The target was an Rpn family recombination-promoting nuclease/putative transposase from Lachnospiraceae, possibly one domain of it.

Target sequence: MRFLSGKSQKEFENMAKKDEYIEEAYNELKKLSLDEKKRLEYEARERALHDYNTQMQSAERRGAHETLMRLAVNMAGKGKSLEEIAEVLDLDTDEVKGLLKESQQSNHMHVLQ

Starting minibinder sequence: SEDEEEKEVVDALLEDINSLLEQIKKNPGSALKAMERFQQIIHNAIDEYAGDNPKLAKILVKLFKFFNKIARKIFDEFVEEILEEEQ

Predicted structure:
């Protein structure tokens, strides 16, 4: 069974005002369209909630990376060793080197832009 | 002293955490914005204190991760509750 479009629904509403039989048939079709609308609204809500949760996961990962990088840069600027920074961040020294190198490359790219 | 500075910073951050988590409980749709707000608060504390204080730096990382974990948990529980009612 096909569900009514918005244009067809408005035209059908006008016809229903003219005849009790047509009004009864319209109410049955409206009920079926409402059930499909409810199902589509549930599916849209589920998708929106999933998308928002995915955005939160992405924000968490990016935020953690940016926070560790900001801390590594600040500690390095104060003369802390790679080993000291790695211990604070719970990373190995190669990971700290990567954060510091990424920070320098980001500044270089910003200047060129 | 360094211990007193750490206590003052941590106490202020815990108040911020409580405030933002209550905001999320009242309006779970604000979770993403609250996570971004707390990240900025942590970055400000890093800029101001953490380069000279490795112990505080470690605490700041732990508080940031803690907040994000709890914020996500609150939102996930809200989503589960809504979807279960619809099923």
């Amino acid at each position: 069974m096909r569900f009514l479009s918005g244009k067809s629904q408005k035209e059908f509403e006008n016809m229903a005002k003219k005849d009790e039989y047509i009004e009864e048939a319209y109410n049955e079709l409206k009920k079926l369209s409402l059930d499909e609308k409810k199902r589509l609204e549930y599916e849209a809500r589920e998708r929106a909630l999933h998308d928002y949760n995915t955005q939160m996961q992405s924000a968490e990962r990016r935020g953690a990376h940016e926070t560790l990088m900001r801390l590594a840069v600040n500690m390095a600027g104060k003369g802390k060793s790679l080993e000291e920074i790695a211990e604070v961040l719970d990373l190995d020294t190669d990971e700290v080197k990567g954060l510091l190198k990424e920070s320098q490359q980001s500044n270089h790219m910003h200047v060129l832009q | 002293s360094e211990d007193e500075e750490e206590k003052e910073v941590v106490d202020a951050l815990l108040e911020d955490i409580n405030s933002l988590l209550e905001q999320i409980k009242k309006n779970p749709g604000s979770a993403l914005k609250a996570m971004e707000r707390f990240q900025q608060i942590i970055h400000n504390a890093i800029d101001e204190y953490a380069g000279d204080n490795p112990k505080l730096a470690k605490i700041l990382v732990k508080l940031f991760k803690f907040f994000n974990k709890i914020a996500r948990k609150i939102f996930d529980e809200f989503v589960e509750e809504i979807l279960e009612e619809e099923q």

All structures and binding effects described here were predicted by computation, and none was measured.

## Design 1: P54→F and A57→I

With P54→F and A57→I in helix 3, the binder was predicted to bind much more weakly. Originally, A57 rested against target L71, while P54 grazed target M75, K80 and V88. The variant could not be placed reliably, so crowding by the larger side chains was only a possible cause. The starting sequence remained the template, the best design so far and the basis for the next.

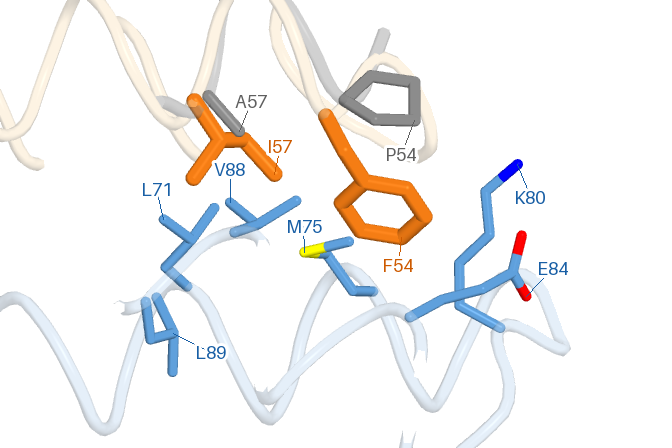
P54→F and A57→I laid onto the earlier pose near target L71, M75, K80 and V88, with old side chains gray, new ones orange and target residues blue. In every panel, a dashed line is a polar contact in that particular model; only those that persist from model to model count as bonds in the text.

## Design 2: K58→R

The helix 3 substitution K58→R left predicted binding about the same and was not kept. Lysine and arginine both lay against target V88. Each carries a positive charge on a long hydrocarbon stem, which probably served equally well beside a valine.

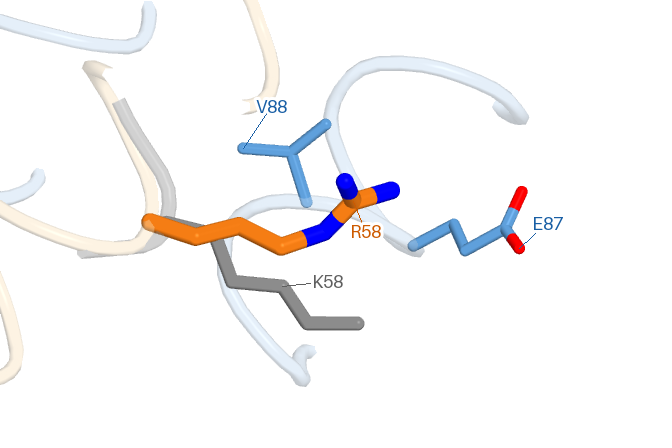
K58→R beside target E87 and V88.

## Design 3: I46→Q

A binder carrying I46→Q in helix 2 was predicted to bind far more weakly, and the template stood. I46 had nestled against target R70, L71 and N74, whereas the variant gave no trustworthy pose. A polar amide was presumably a poor replacement for hydrocarbon next to the leucine and the arginine stem.

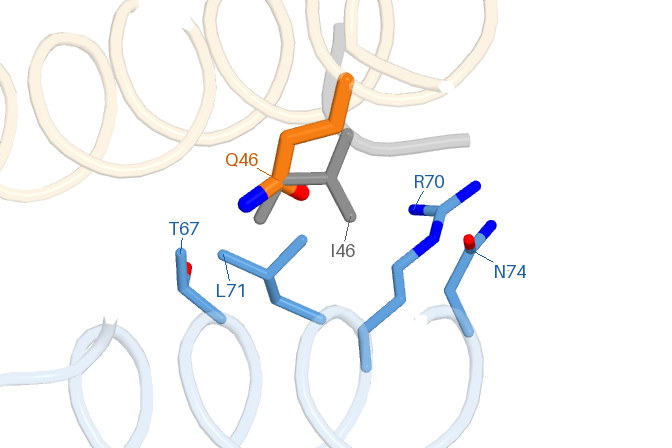
I46→Q among target T67, R70, L71 and N74.

## Design 4: I46→V and L83→V

Together, I46→V and L83→V gave a design predicted to bind more weakly, so neither was kept. V46 still touched target R70 and L71, but met N74 through a backbone hydrogen bond instead of packing. In helix 3, L83 had reached target Y42, E46 and L49, while V83 found no lasting partner. Either shortening could have been responsible.

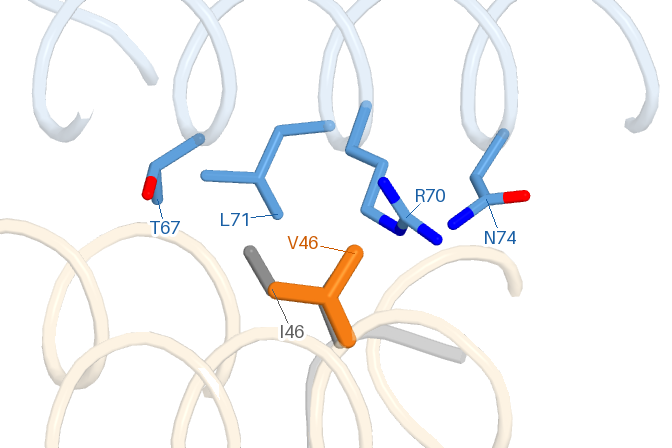
I46→V facing target R70, L71 and N74.

## Design 5: L32→I

After L32→I in helix 2, the binder was predicted to bind more tightly and became the template. Both residues packed against target Y52, Q55 and M56 and made a backbone hydrogen bond to Y52, so the contacts did not explain the gain. Isoleucine branches closer to the backbone and may have fitted the same surface more snugly.

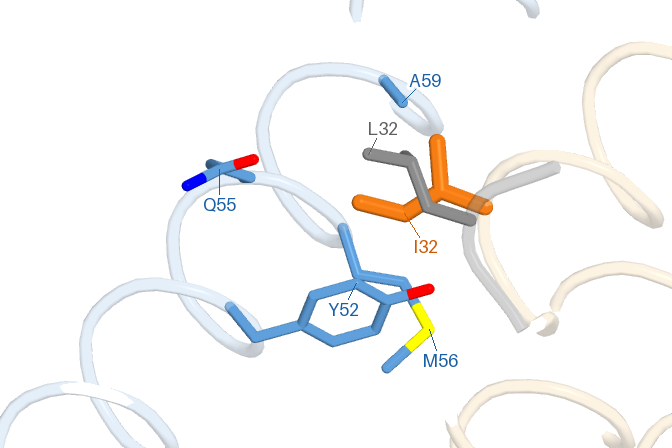
L32→I against target Y52, Q55, M56 and A59.

## Design 6: Q39→N and I46→W

The helix 2 pair Q39→N and I46→W was predicted to make the binder bind much more weakly and was dropped. The shorter N39 lost the hydrogen bond to target E66. W46 touched target L71 and M75 and hydrogen-bonded to N74, but no longer packed against R70. Binder D47 also lost its salt bridge to target R70. New contacts appeared elsewhere, suggesting a shifted interface, though neither substitution could be blamed alone.

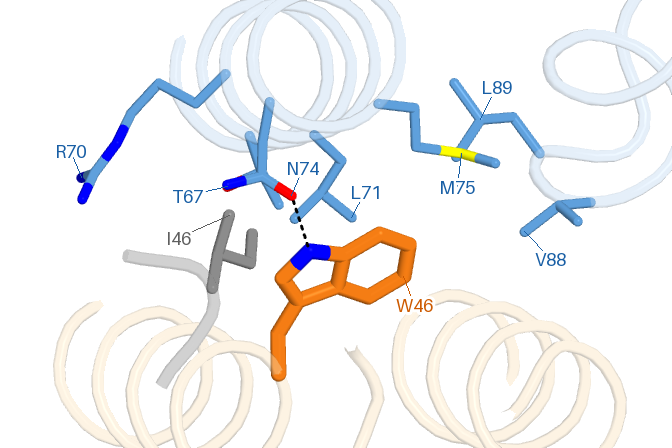
I46→W near target R70, L71, N74 and M75.

## Design 7: V61→L

With V61→L in helix 3, the design was predicted to bind more tightly. Valine had touched only target L68, while the longer leucine also reached L71 and L89, probably filling this hydrophobic patch better. Binder A57 lost contact with target L71, but binder D47 and G51 gained hydrogen bonds to target N74 and K80, respectively. The new template carried I32 and L61.

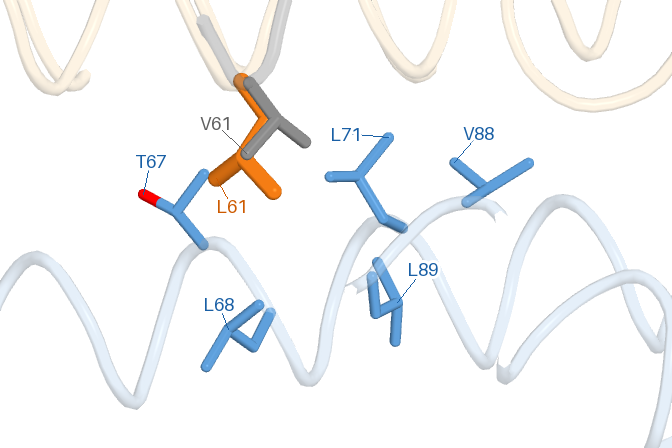
V61→L among target L68, L71 and L89.

## Design 8: A31→S

Predicted binding held steady with A31→S in helix 2, and the template kept alanine. Serine preserved the contact with target M56 and the hydrogen bond to target Y52. That bond used the backbone, so the added hydroxyl apparently had little to contribute.

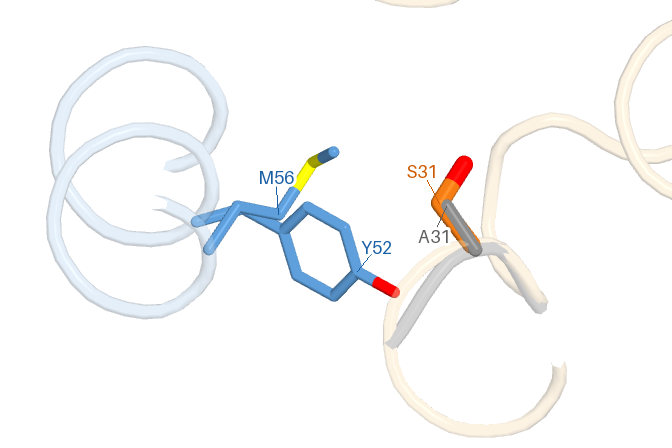
A31→S beside target Y52 and M56.

## Design 9: D47→L and L61→V

Combining D47→L with the reversal L61→V gave a binder predicted to bind far more weakly, and it was set aside. No dependable pose emerged. Leucine could not supply D47's salt bridge to target R70 or its hydrogen bond to N74, and valine shortened the side chain that had reached target L71 and L89. Because this sequence differed from design 5 only at position 47, removing the aspartate probably explained the loss of a clear pose.

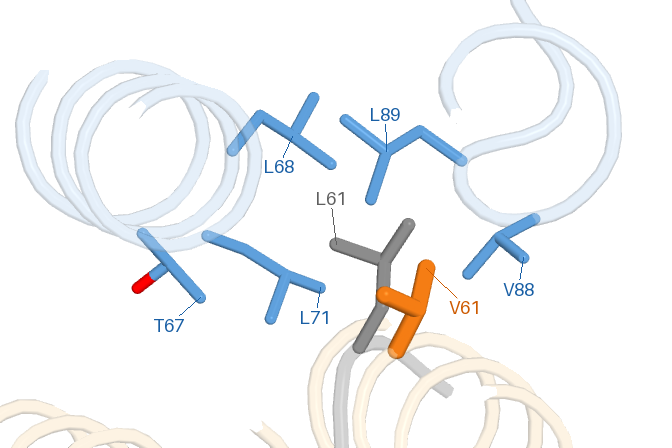
L61→V near target L68, L71 and L89.

## Design 10: P54→L

The P54→L variant was predicted to bind about as tightly as the template and was not adopted. At the start of helix 3, leucine kept proline's contacts with target M75 and K80 and added E84 and V88. Binder G51, however, lost its backbone hydrogen bond to target K80, which may have offset the extra packing.

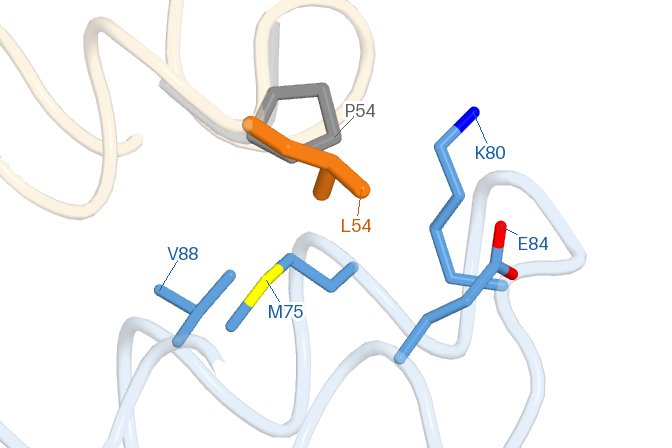
P54→L beside target M75, K80, E84 and V88.

## Design 11: G29→K

G29→K, at the start of helix 2, made no appreciable difference to predicted binding, so glycine stayed. The backbone hydrogen bond to target Y52 persisted, and the lysine side chain added no contact. Binder N68 and Q87 parted from target E60 and Y42, respectively, at no evident cost.

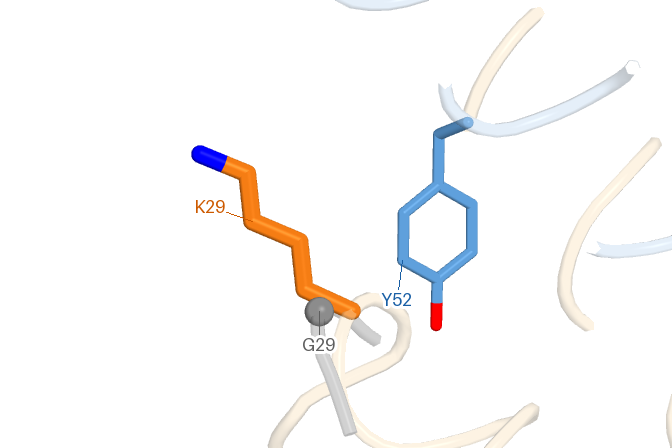
G29→K next to target Y52.

## Design 12: E86→D

With E86→D near the end of helix 3, predicted binding was essentially unchanged, and the template stood. Aspartate gave up packing against target R45 but retained the salt bridge to it and the contact with target Y42. The shorter acid apparently reached far enough.

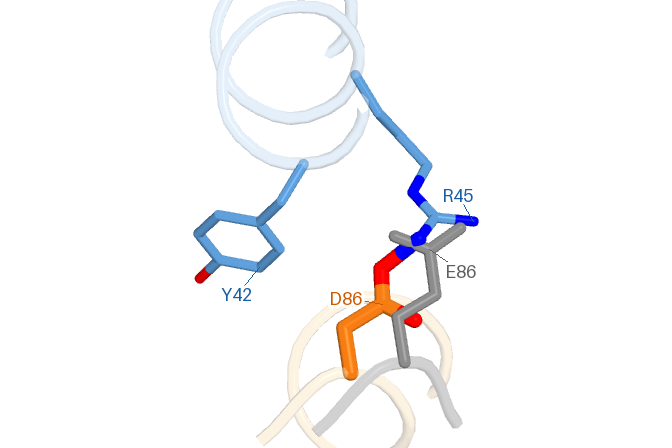
E86→D facing target Y42 and R45.

## Design 13: Q39→M

A binder with Q39→M was predicted to bind about as well as before and was not taken forward. Methionine traded glutamine's hydrogen bond to target E66 for packing against target G63, and binder I82 picked up target R45. Either the exchange was even or the hydrogen bond had contributed little.

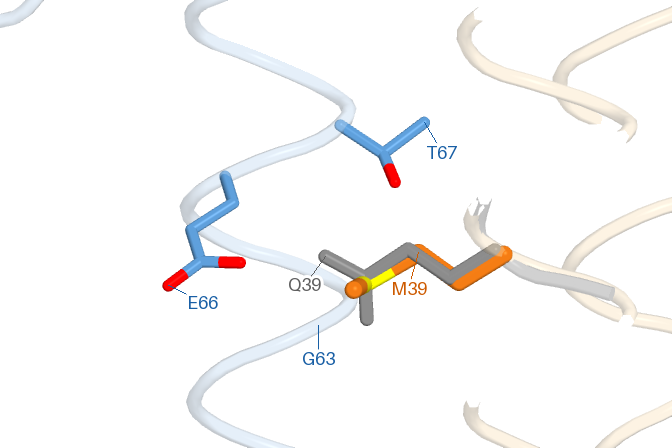
Q39→M near target G63, E66 and T67.

## Design 14: A31→M

A31→M had little effect on predicted binding and was left out. Methionine retained alanine's contacts with target Y52 and M56 and added packing against the tyrosine, while binder N68 and Q87 lost contacts elsewhere. With alanine, serine and methionine faring alike, side-chain identity seemed to matter little here.

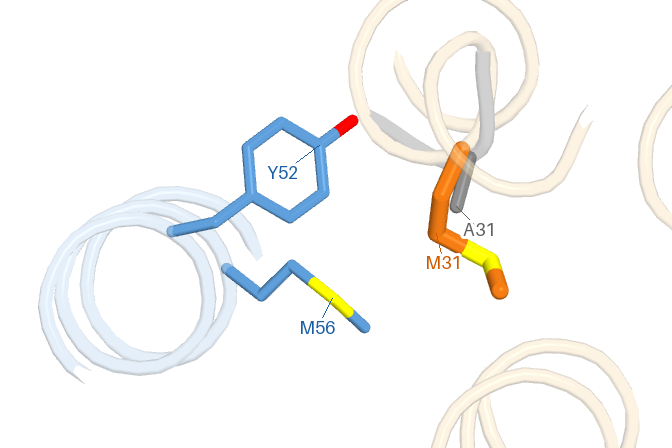
A31→M against target Y52 and M56.

## Design 15: P54→L and E86→S

Pairing P54→L with E86→S produced a design predicted to bind much like the template, which was retained. L54 again reached target M75, K80, E84 and V88. S86 stayed against target Y42 and replaced the salt bridge to R45 with a hydrogen bond. Since P54→L alone had also been neutral, the charge at binder position 86 appeared dispensable.

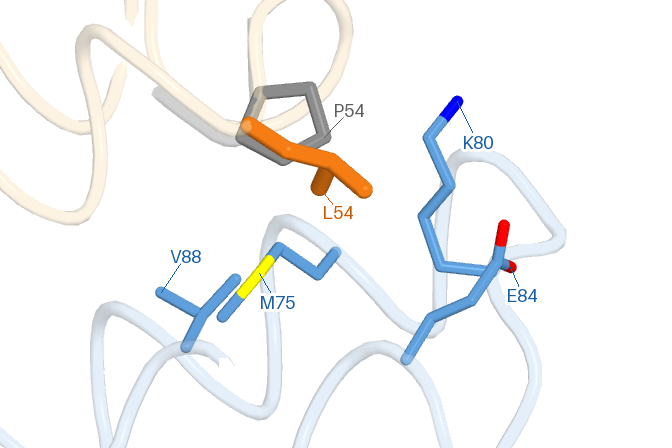
P54→L among target M75, K80, E84 and V88.

## Design 16: K58→F and L83→S

Predicted binding stayed level with K58→F and L83→S, and neither was carried forward. K58 had only brushed target E87 and V88 in this template, and F58 merely skimmed V88. S83 exchanged leucine's packing against target Y42 for a glancing contact with E46. This tolerance hinted, without proving it, that I46→V had been the costlier substitution in design 4.

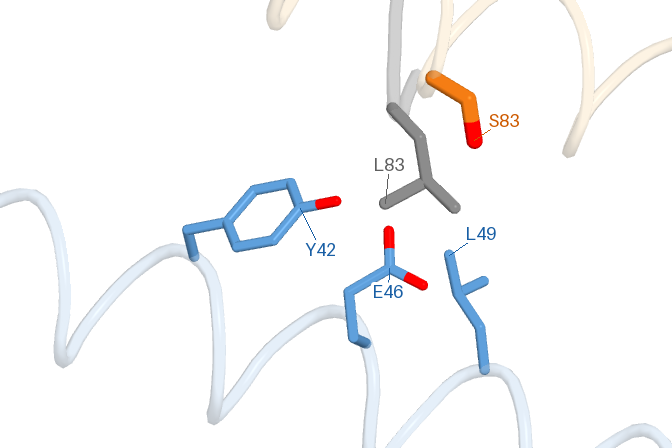
L83→S near target Y42, E46 and L49.

## Design 17: G29→F and K65→R

The design with G29→F and K65→R was predicted to bind more tightly and became the template. F29 kept the backbone hydrogen bond to target Y52 and laid its ring against L49 and Y52, a hydrophobic surface that glycine could not cover. In helix 3, K65 had lacked a steady partner, and R65 only grazed target L68 and L89. The contacts made phenylalanine the likelier contributor, but neither substitution was tested alone.

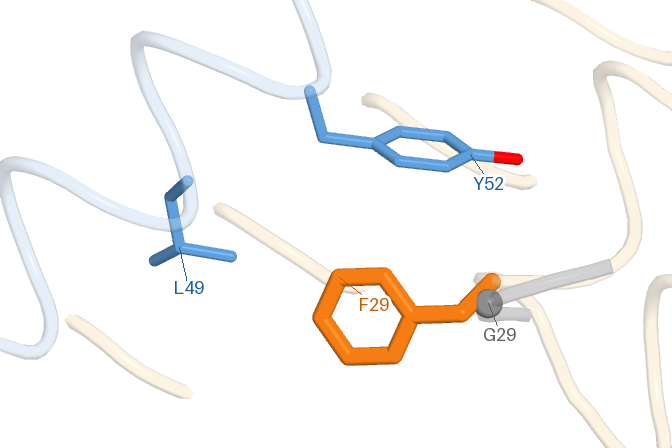
G29→F beside target L49 and Y52.

## Design 18: G51→L and F78→A

With G51→L and F78→A, the binder was predicted to bind much more weakly, and both were discarded. At the end of helix 2, L51 pressed against target N74 and K78 in place of glycine's backbone hydrogen bond to K80. Binder D52 lost its packing and salt bridge with target K78, and binder P54 left target M75.

In helix 3, binder F78 had only skimmed target L49, and alanine made no steady contact. Leucine may have distorted the turn between the helices, or removing the ring may have loosened the binder's own packing. The pair did not distinguish these possibilities.

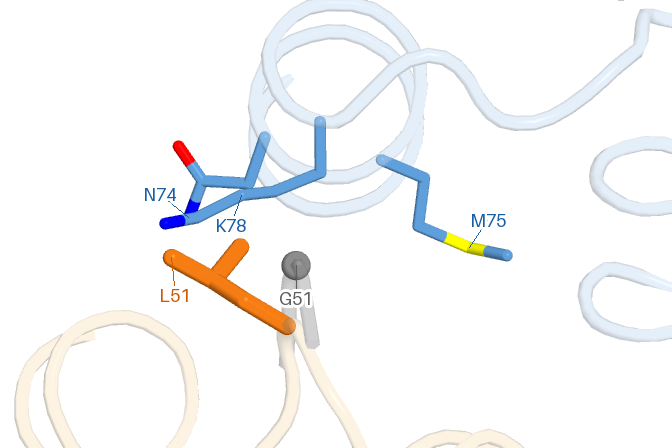
G51→L near target N74, M75 and K78.

## Design 19: I82→R

The helix 3 substitution I82→R left predicted binding about where it was and was not kept. Both side chains lay against target R45. Bringing positive charges together carried no evident penalty, perhaps because their flexible tips could point apart.

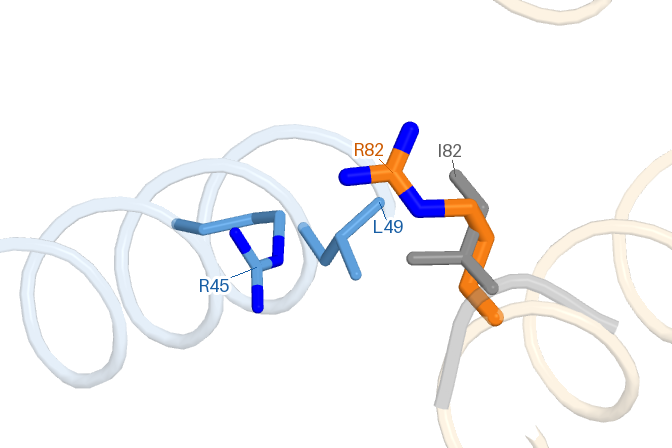
I82→R beside target R45 and L49.

## What the predictions favored

Design 17 was the best overall. It carried G29→F, L32→I, V61→L and K65→R, had a confidently modelled interface, and was predicted to bind far more tightly than the starting binder.

Final sequence: SEDEEEKEVVDALLEDINSLLEQIKKNPFSAIKAMERFQQIIHNAIDEYAGDNPKLAKILLKLFRFFNKIARKIFDEFVEEILEEEQ

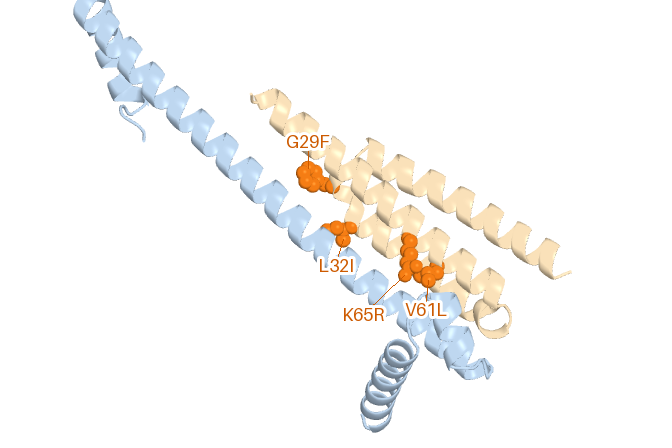
The final complex, with the target pale blue, the binder pale orange and side chains that differ from the start as orange spheres.

The predictions favored well-fitted hydrophobic side chains on two target patches. Around target L49, Y52 and M56, they preferred isoleucine at binder position 32 and probably phenylalanine at 29, alongside the untested binder residues M35, F75 and V79. Around target L68, L71 and L89, they preferred leucine at binder position 61, with isoleucine at 46 against L71 and R70. Beside this patch, they supported keeping binder D47 opposite target R70 and N74, and probably the binder's G51 and D52 opposite target K80 and K78.

Binder positions 31, 39, 54, 58, 82, 83 and 86 each accepted at least one substitution without a predicted gain, even when contacts were added. The clearest things to avoid were a polar amide at 46 and a hydrophobic replacement for the acid at 47. On the less certain evidence of paired substitutions, the predictions also disfavored shrinking or enlarging I46, adding bulk at 54 and 57 together, and enlarging G51 while trimming F78.